How does a small protein grip a surface that is both greasy and highly charged? This site on UbiE, a ubiquinone/menaquinone biosynthesis C-methylase from Actinomycetes, mixes methionines, leucines and aromatic rings with arginines and acidic side chains. A binder has to cover the nonpolar parts while leaving each charge a partner or access to water.

The target sequence: MTPEEFLKAFHDNNPGQQSAGAEANPTAEGRTSYEEFADRVGTPERVLDLGCADGALLEVLAGRGAKTLAGVDLSEAELALARRRPALAKADLRQARAQELPFPDASFDAVVSHMAFMLMTDPERVAAEAARVLVPGGALSLAIGGGAVAAEAMELFLDLARPYFEAAERRMPRLGDRRTRTRDGLDEILSPAGFAPVTWDSIVLDLGGTAEHVWETNFSIFYDVVVLDEDQLAKLRREFLDAAGDGRIACGMRINIATAQLRDAATTTVV

The starting design, a 75-residue minibinder: DDDDDIISLFISFFPFFFSGSISLLFNDDDILKIMIKFVEKAFAKKGKSTSKKAIRRRRKKVRKLFKKFLEELDR

This is the structural model for those sequences.
């Protein structure tokens, strides 16, 4: 199974799951990661969301005044949910690969992607397509996983899960490109498409709570759990709850937010 | 030796950090720190030395094996 086939199948079987997890774990200020990211995106008039899923980010951008909303995703089930959002009634939502965007040159002021670009194959081709559909001086903004912080729950989960994953007959495909996870690696991907070096910002999400909260809103929705059968997952959950005990267990995640401006010279050389 | 046998149990776990959602949550330094913690827990459970010298030696070995794994992973 290719990475794209895996991601499509997972999201077709579990639409809305990732946005629900994000919404259950707001920042200390009571905001979702979508809202935090949208602050850094600003107020573009015409926006394309790469890997838009159920439209959670597009809905936030619509509420902030974006006039032209477009999104692409591999999963029709995610897109079906996105189309049900009243704020996205006029959005242009298409099943498409980010490596071959179904939009004309210079159609958007901003291209955005929240927790999706790091999963995409051939990220140089994605970058080239993003540059093609952006106007001169347009921006690409990416929210990318930046690592665990306050990692008590994550370390406990990994310690308990290790024997289950080693024994599992099924294996995950390798997802995405590790270069997306560092500033220098991301610049390596984006620079050939004509983007200036990224700006780099970070937010920290508090994912902590009771063991049950952490399990339900984080570990139960990991792609990785698909390699476990229902009985194995139930046993692992019981072990986690027992080992974590009562009270709060710490769990957090950094999200890196990178924005690259498309250089005017790159658009003049496209001819 | 016995130390190499214990460490080798965790080498097979390296690929797990480079697939799925877990791969999206950890940079290389995080993974190395976690693996060192797991290895040292295993050594302590088997009654092996937990001196600073023993820990530094095992950490150096885990780091070397992880670097070799990353080089292979990166093609």
């Amino acid at each position: 199974m290719t990475p794209e086939e895996f991601l499509k199948a997972f999201h077709d079987n579990n639409p809305g799951q990732q946005s629900a997890g994000a919404e259950a774990n707001p920042t200390a200020e009571g905001r979702t990661s979508y809202e935090e990211f949208a602050d850094r995106v600003g107020t573009p008039e015409r926006v394309l969301d790469l890997g838009c899923a159920d439209g959670a980010l597009l809905e936030v951008l619509a509420g902030r005044g974006a006039k032209t909303l477009a999104g692409v995703d591999l999963s029709e089930a995610e897109l079906a949910l996105a189309r049900r959002r009243p704020a996205l009634a006029k959005a242009d939502l298409r099943q498409a690969r980010a490596q071959e965007l179904p939009f004309p040159d210079a159609s958007f002021d901003a291209v955005v992607s929240h927790m999706a670009f790091m999963l995409m194959t051939d990220p140089e081709r994605v970058a080239a397509e993003a540059a093609r559909v952006l106007v001169p001086g347009g921006a690409l903004s990416l929210a990318i996983g930046g690592g665990a912080v306050a990692a008590e729950a994550m370390e406990l989960f990994l310690d308990l899960a290790r024997p289950y994953f080693e024994a599992a007959e099924r294996r995950m495909p390798r997802l995405g490109d590790r270069r997306t996870r560092t500033r220098d690696g991301l610049d390596e991907i984006l620079s050939p498409a004509g983007f200036a070096p990224v700006t780099w910002d970070s937010i920290v999400l508090d994912l902590g709570g009771t063991a049950e909260h952490v399990w339900e809103t984080n570990f139960s929705i990991f792609y990785d759990v698909v390699v476990l059968d229902e009985d194995q997952l139930a046993k692992l959950r019981r072990e986690f709850l027992d080992a974590a005990g009562d009270g709060r267990i710490a769990c957090g995640m950094r999200i890196n937010i990178a924005t690259a401006q498309l250089r005017d010279a790159a658009t003049t050389t496209v001819v | 030796d016995d130390d190499d046998d214990i460490i080798s149990l965790f080498i097979s776990f390296f690929p797990f950090f480079f697939s799925g959602s877990i791969s999206l949550l950890f940079n290389d330094d995080d993974i190395l720190k976690i693996m060192i913690k797991f290895v040292e827990k295993a050594f302590a459970k088997k009654g092996k030395s937990t001196s600073k010298k023993a820990i530094r030696r095992r950490r150096k070995k885990v780091r070397k094996l992880f670097k070799k794994f990353l080089e292979e992973l990166d093609r």

All the structures and outcomes here are computational predictions about the interface, and none is a measurement. Edits are always to the binder, and residues numbered above 75 belong to the target.

## Design 1: F18Y

F18Y adds a hydroxyl to Phe18, which lies in the binder's first helix against the target's Arg178. The result is expected to bind about as well as the start. Tyr18 rests on the same arginine, suggesting that either ring serves. The edit is set aside.

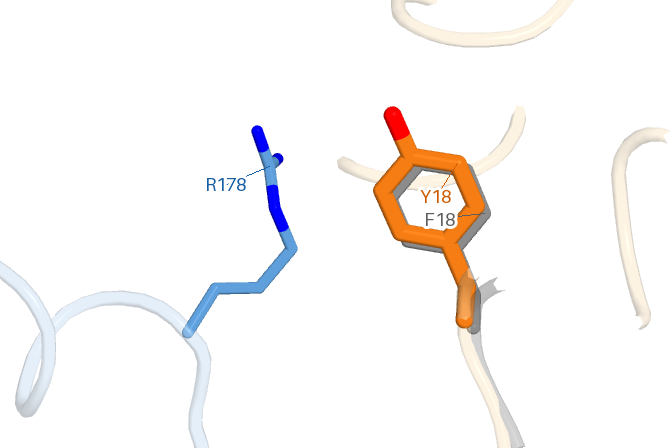
F18Y beside the target's Arg178, with the old side chain in gray, the new one in orange and the target in blue. Here and below, any dashes link polar atoms that lie close in one sampled model; a bond that most other predictions lack is treated as absent in the text.

## Design 2: F16Y

In the same helix, F16Y changes a ring that touches Leu158 and Phe165. Predicted binding is essentially unchanged. Tyr16 hydrogen-bonds to Arg171 and the backbone of Phe165 but leaves Leu158. The new bonds may only repay the cost of taking polar groups out of water. The start remains the best design so far.

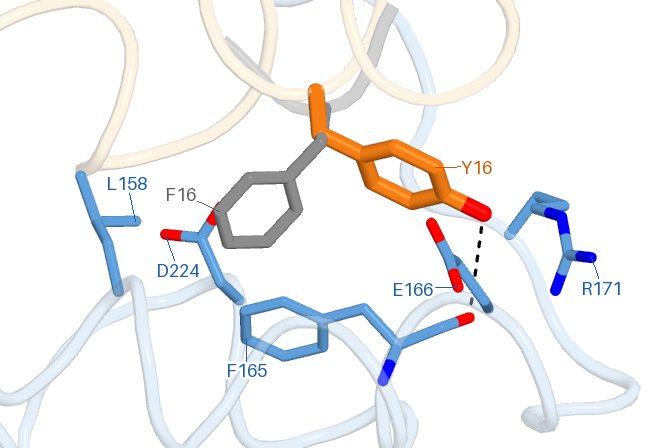
F16Y among the target's Leu158, Phe165, Glu166, Arg171 and Asp224.

## Design 3: G20N, S21K, K37E and D74Y

G20N alters a loop glycine near Asp224, while S21K replaces a second-helix serine that touches Phe222 and hydrogen-bonds to Asp224 and the Tyr223 backbone. K37E and D74Y change the salt-bridge partners of Glu155 and Arg178, in the third and fourth helices.

This is expected to be a much weaker binder, and it is dropped. The complex cannot be modelled reliably, so new contacts are unknown. Crowding near Asp224 and repulsion between Glu37 and Glu155 are both plausible.

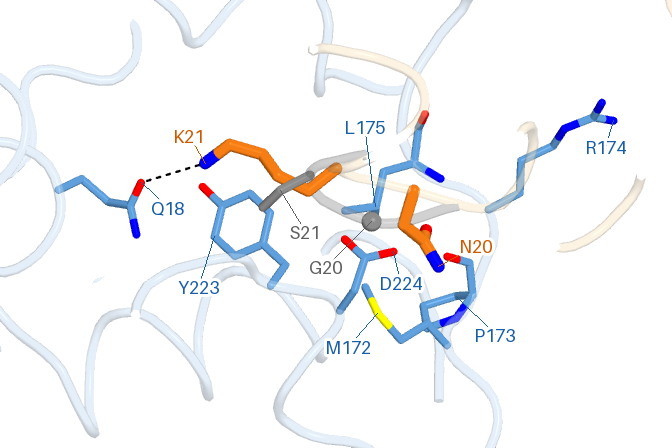
S21K and G20N, with target residues including Met172, Pro173, Tyr223 and Asp224.

## Design 4: S19N

S19N enlarges a loop serine that only grazes Met172, Pro173 and Asp224. The design is expected to be neither a stronger nor a weaker binder, so the serine stays. Asn19 meets Arg174 and forms a backbone hydrogen bond with Leu175, but losses elsewhere, including Phe18 against Arg178, may cancel the gain.

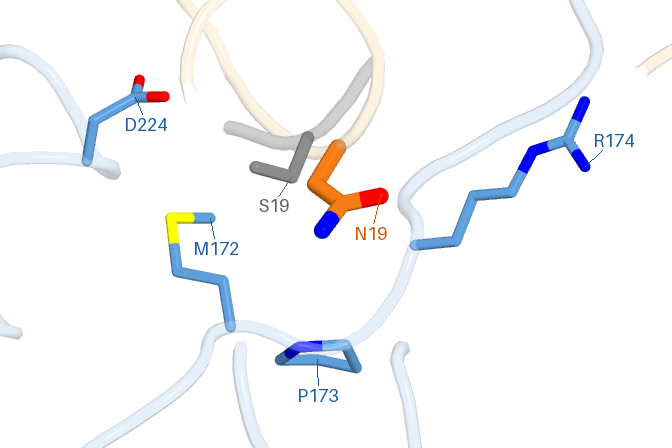
S19N near the target's Met172, Pro173, Arg174 and Asp224.

## Design 5: G20D

Gly20 makes only faint contact with its target neighbours, including Tyr223 and Asp224, and G20D gives it an acidic side chain. A weaker binder is expected. Asp20 presses against Asp224, and repulsion between the two probably outweighs an added hydrogen bond from Ser21. The glycine is kept.

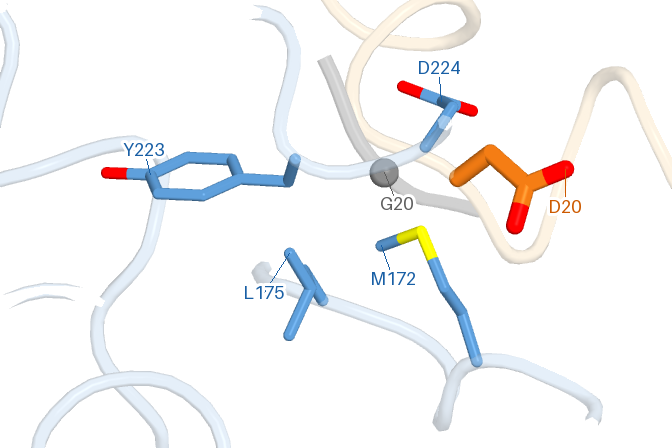
G20D with the target's Met172, Leu175, Tyr223 and Asp224.

## Design 6: F26L

Phe26, in the loop after the second helix, leans on Ala148 and Leu158. F26L trades its ring for a smaller, branched side chain. This is expected to be a much stronger binder, and it becomes the best design so far, the base for what follows.

Leu26 settles against Met154. Elsewhere, Asn27 reaches Gly147, Phe13 meets Phe165 and Phe16 meets Arg171. Leucine may let the loop seat better while keeping it hydrophobic. The Phe13 and Phe16 contacts also appear in design 1 without benefit, so the local fit seems the likelier cause.

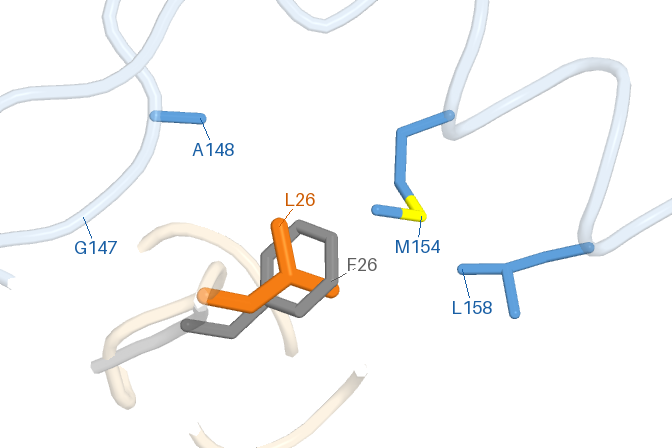
F26L beside the target's Gly147, Ala148, Met154 and Leu158.

## Design 7: S21F, L26D, I34G and L73M

S21F replaces the serine bonded to the Tyr223 backbone, and L26D the leucine on Met154. I34G removes a third-helix side chain lying on Glu155 and Leu158, while L73M alters a fourth-helix contact with Arg174 and Arg178.

Together they are expected to give a far weaker binder, and none is kept. No dependable binding arrangement emerges. Lost hydrophobic contact or bulk at position 21 could be responsible, but the effects cannot be separated.

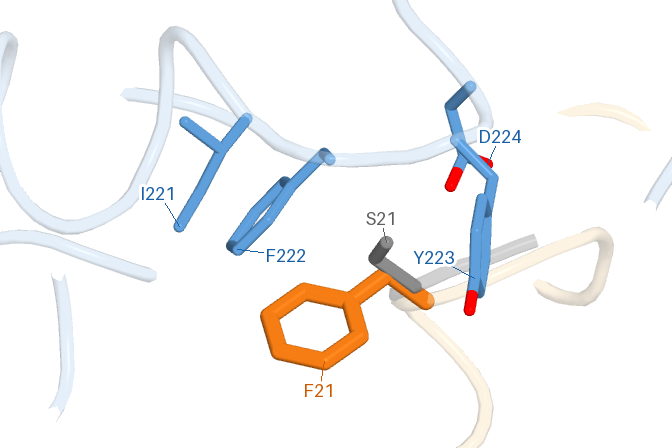
S21F with the target's Ile221, Phe222, Tyr223 and Asp224.

## Design 8: F13R, S21L, D30S and I34D

F13R puts a positive charge where a first-helix ring touches Arg162 and Phe165, and S21L removes the hydroxyl next to Tyr223. D30S changes a hydrogen-bond partner of the Ala148 backbone, and I34D puts an acid where isoleucine meets Glu155 and Leu158.

The design is expected to be a much weaker binder and is discarded. Its placement on the target is too uncertain to read, though Arg13 and Asp34 could each face a like charge.

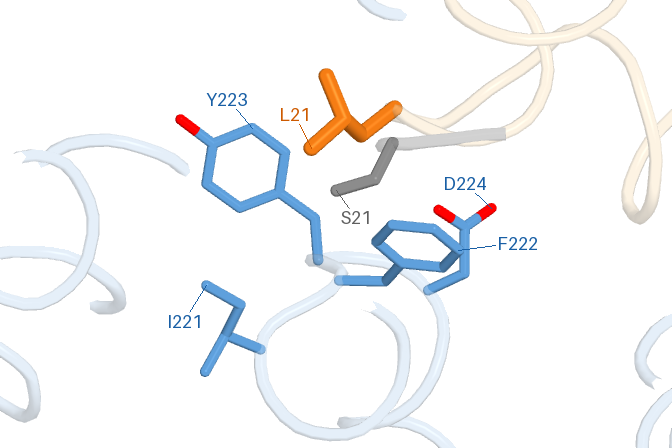
S21L alongside target residues Ile221 through Asp224.

## Design 9: F13L

F13L shrinks the ring spanning Arg162 and Phe165 to a leucine. This is expected to be a weaker binder, so Phe13 stays. Leu13 holds on to Arg162 but loses Phe165, and several neighbouring contacts shift. The ring's reach probably helps position the first helix.

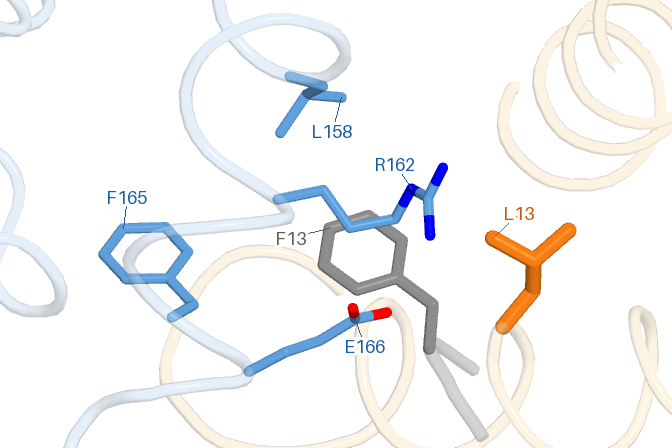
F13L near the target's Leu158, Arg162, Phe165 and Glu166.

## Design 10: L24F, L25I, D28K and F38N

In the second helix, L24F changes a leucine on Met118 and Leu119, and L25I one on Met154, Phe222 and Met253. In the third, D28K reverses a charge paired with Arg178, and F38N replaces a ring on Leu158 and Asp159.

The prediction is a much weaker binder, and the edits are dropped. Phe24 gains contacts and Ile25 preserves its own, whereas Lys28 loses the salt bridge and Asn38 hardly reaches the target. Those losses are plausible causes, though neither is tested alone.

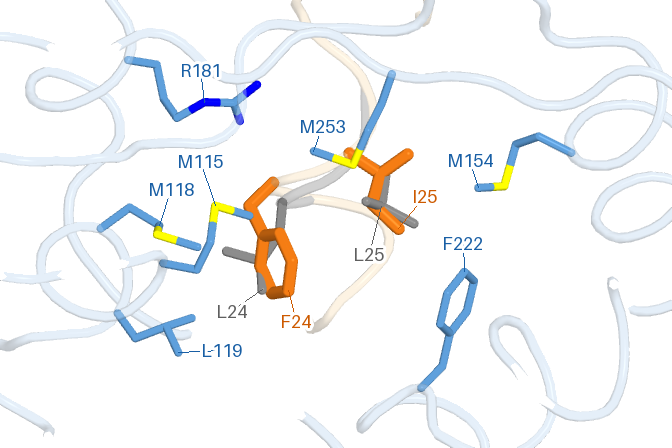
L24F and L25I among target residues including Met118, Leu119, Met154 and Phe222.

## Design 11: L9E

L9E puts an acid in the first helix, where Leu9 just brushes Glu166. Binding is expected to stay about the same. Glu9 is similarly remote, which probably explains why the like charge is tolerated. The best design so far is unchanged.

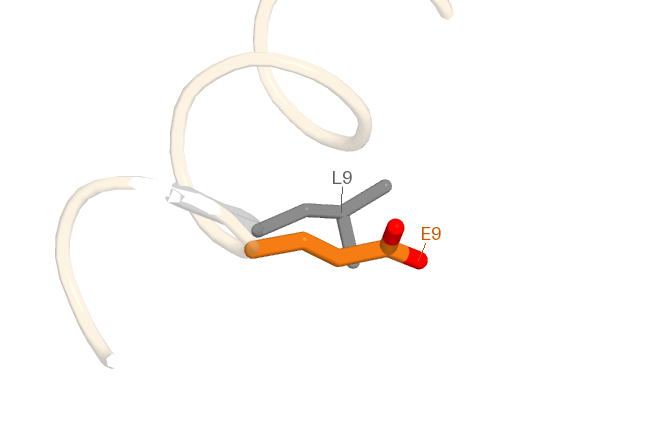
L9E, with no target residue close enough to be drawn.

## Design 12: L24A

L24A trims the side chain lying on Met118 and Leu119 to a methyl group. The expected result is a weaker binder. Ala24 scarcely reaches either residue, probably leaving this nonpolar patch poorly covered, and leucine is retained.

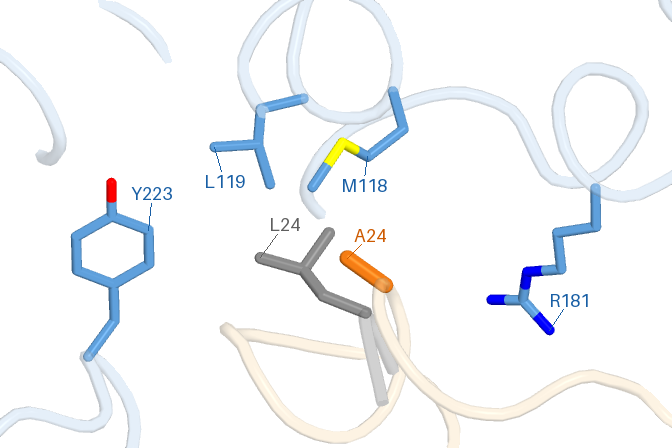
L24A with the target's Met118, Leu119, Arg181 and Tyr223.

## Design 13: F16E

F16E swaps the ring against Phe165 and Arg171 for an acid. The design is expected to be a weaker binder and is not kept. Glu16 still touches Phe165 but loses Arg171, forming no salt bridge with it. This spot seems to prefer an aromatic face to an opposite charge.

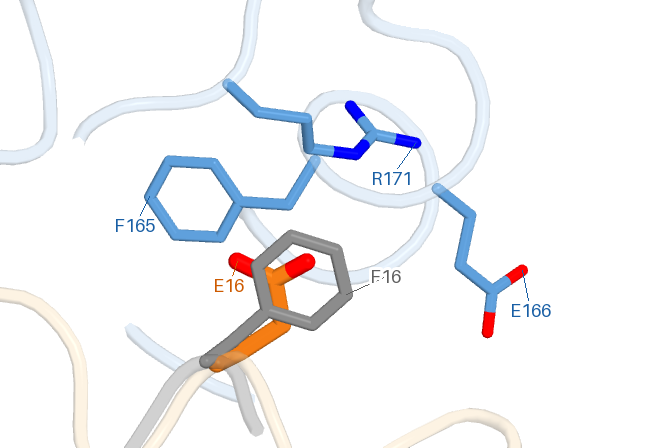
F16E beside the target's Phe165, Glu166 and Arg171.

## Design 14: L9E, F16Y, F18Y and S23A

L9E returns at the fringe near Glu166, with F16Y at Phe165 and Arg171, and F18Y at Arg178. S23A joins them, changing a second-helix serine whose backbone hydrogen-bonds to Arg181. The combination is expected to be a stronger binder, and all four edits are kept.

Tyr16 hydrogen-bonds to Arg171 and the Phe165 backbone and also touches Glu166, while Leu24 gains Tyr223. The other edited positions keep their contacts. No single edit can take the credit: S23A is never tried alone, and the tyrosines were individually neutral only in a binder that still had Phe26.

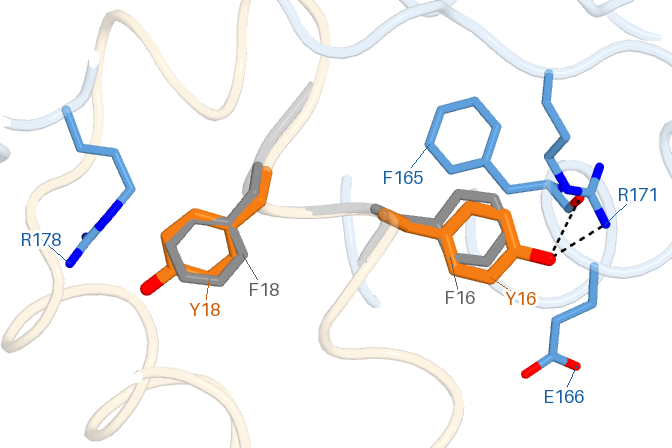
F16Y and F18Y with the target's Phe165, Glu166, Arg171 and Arg178.

## What this target wants

The best design overall is design 14, which carries L9E, F16Y, F18Y, S23A and F26L. Its interface is confidently predicted, and it is expected to be a much stronger binder than the start.

Its sequence: DDDDDIISEFISFFPYFYSGSIALLLNDDDILKIMIKFVEKAFAKKGKSTSKKAIRRRRKKVRKLFKKFLEELDR

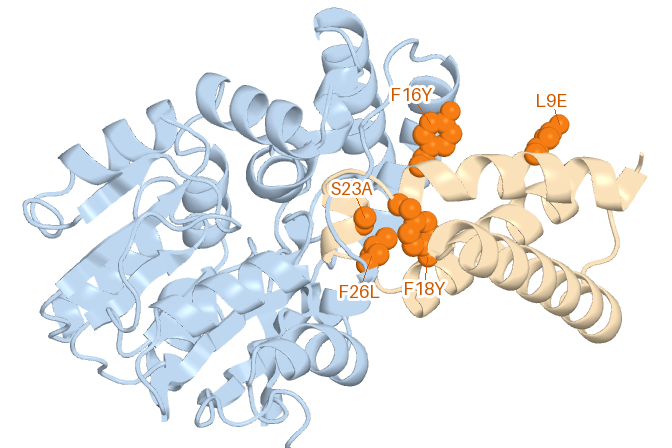
The whole final complex, with the target in pale blue, the binder in pale orange and side chains that differ from the start as orange spheres.

The predictions favor a hydrophobic centre with well-fitted side chains. The clearest preferences are leucine over phenylalanine at binder position 26, against Met154, and leucine over alanine at 24, against Met118 and Leu119. Phe17, Ile22, Leu25, Ile34 and Phe38 cover the surface around Leu158 and Phe222, though none is tested alone. Along the first helix, the models favor rings against arginines: phenylalanine at 13, and phenylalanine or tyrosine at 16 and 18.

Around this centre, the modelled charges are complementary, with Asp28 and Asp74 meeting Arg178, Lys37 meeting Glu155 and Lys41 meeting Asp159. Gly20 and Ser21 appear best left small, although Ser21 is only ever changed alongside other residues. The predictions argue against placing an acid beside Asp224, giving up the rings at 13 or 16, and combining edits that reverse paired charges or strip nonpolar contacts.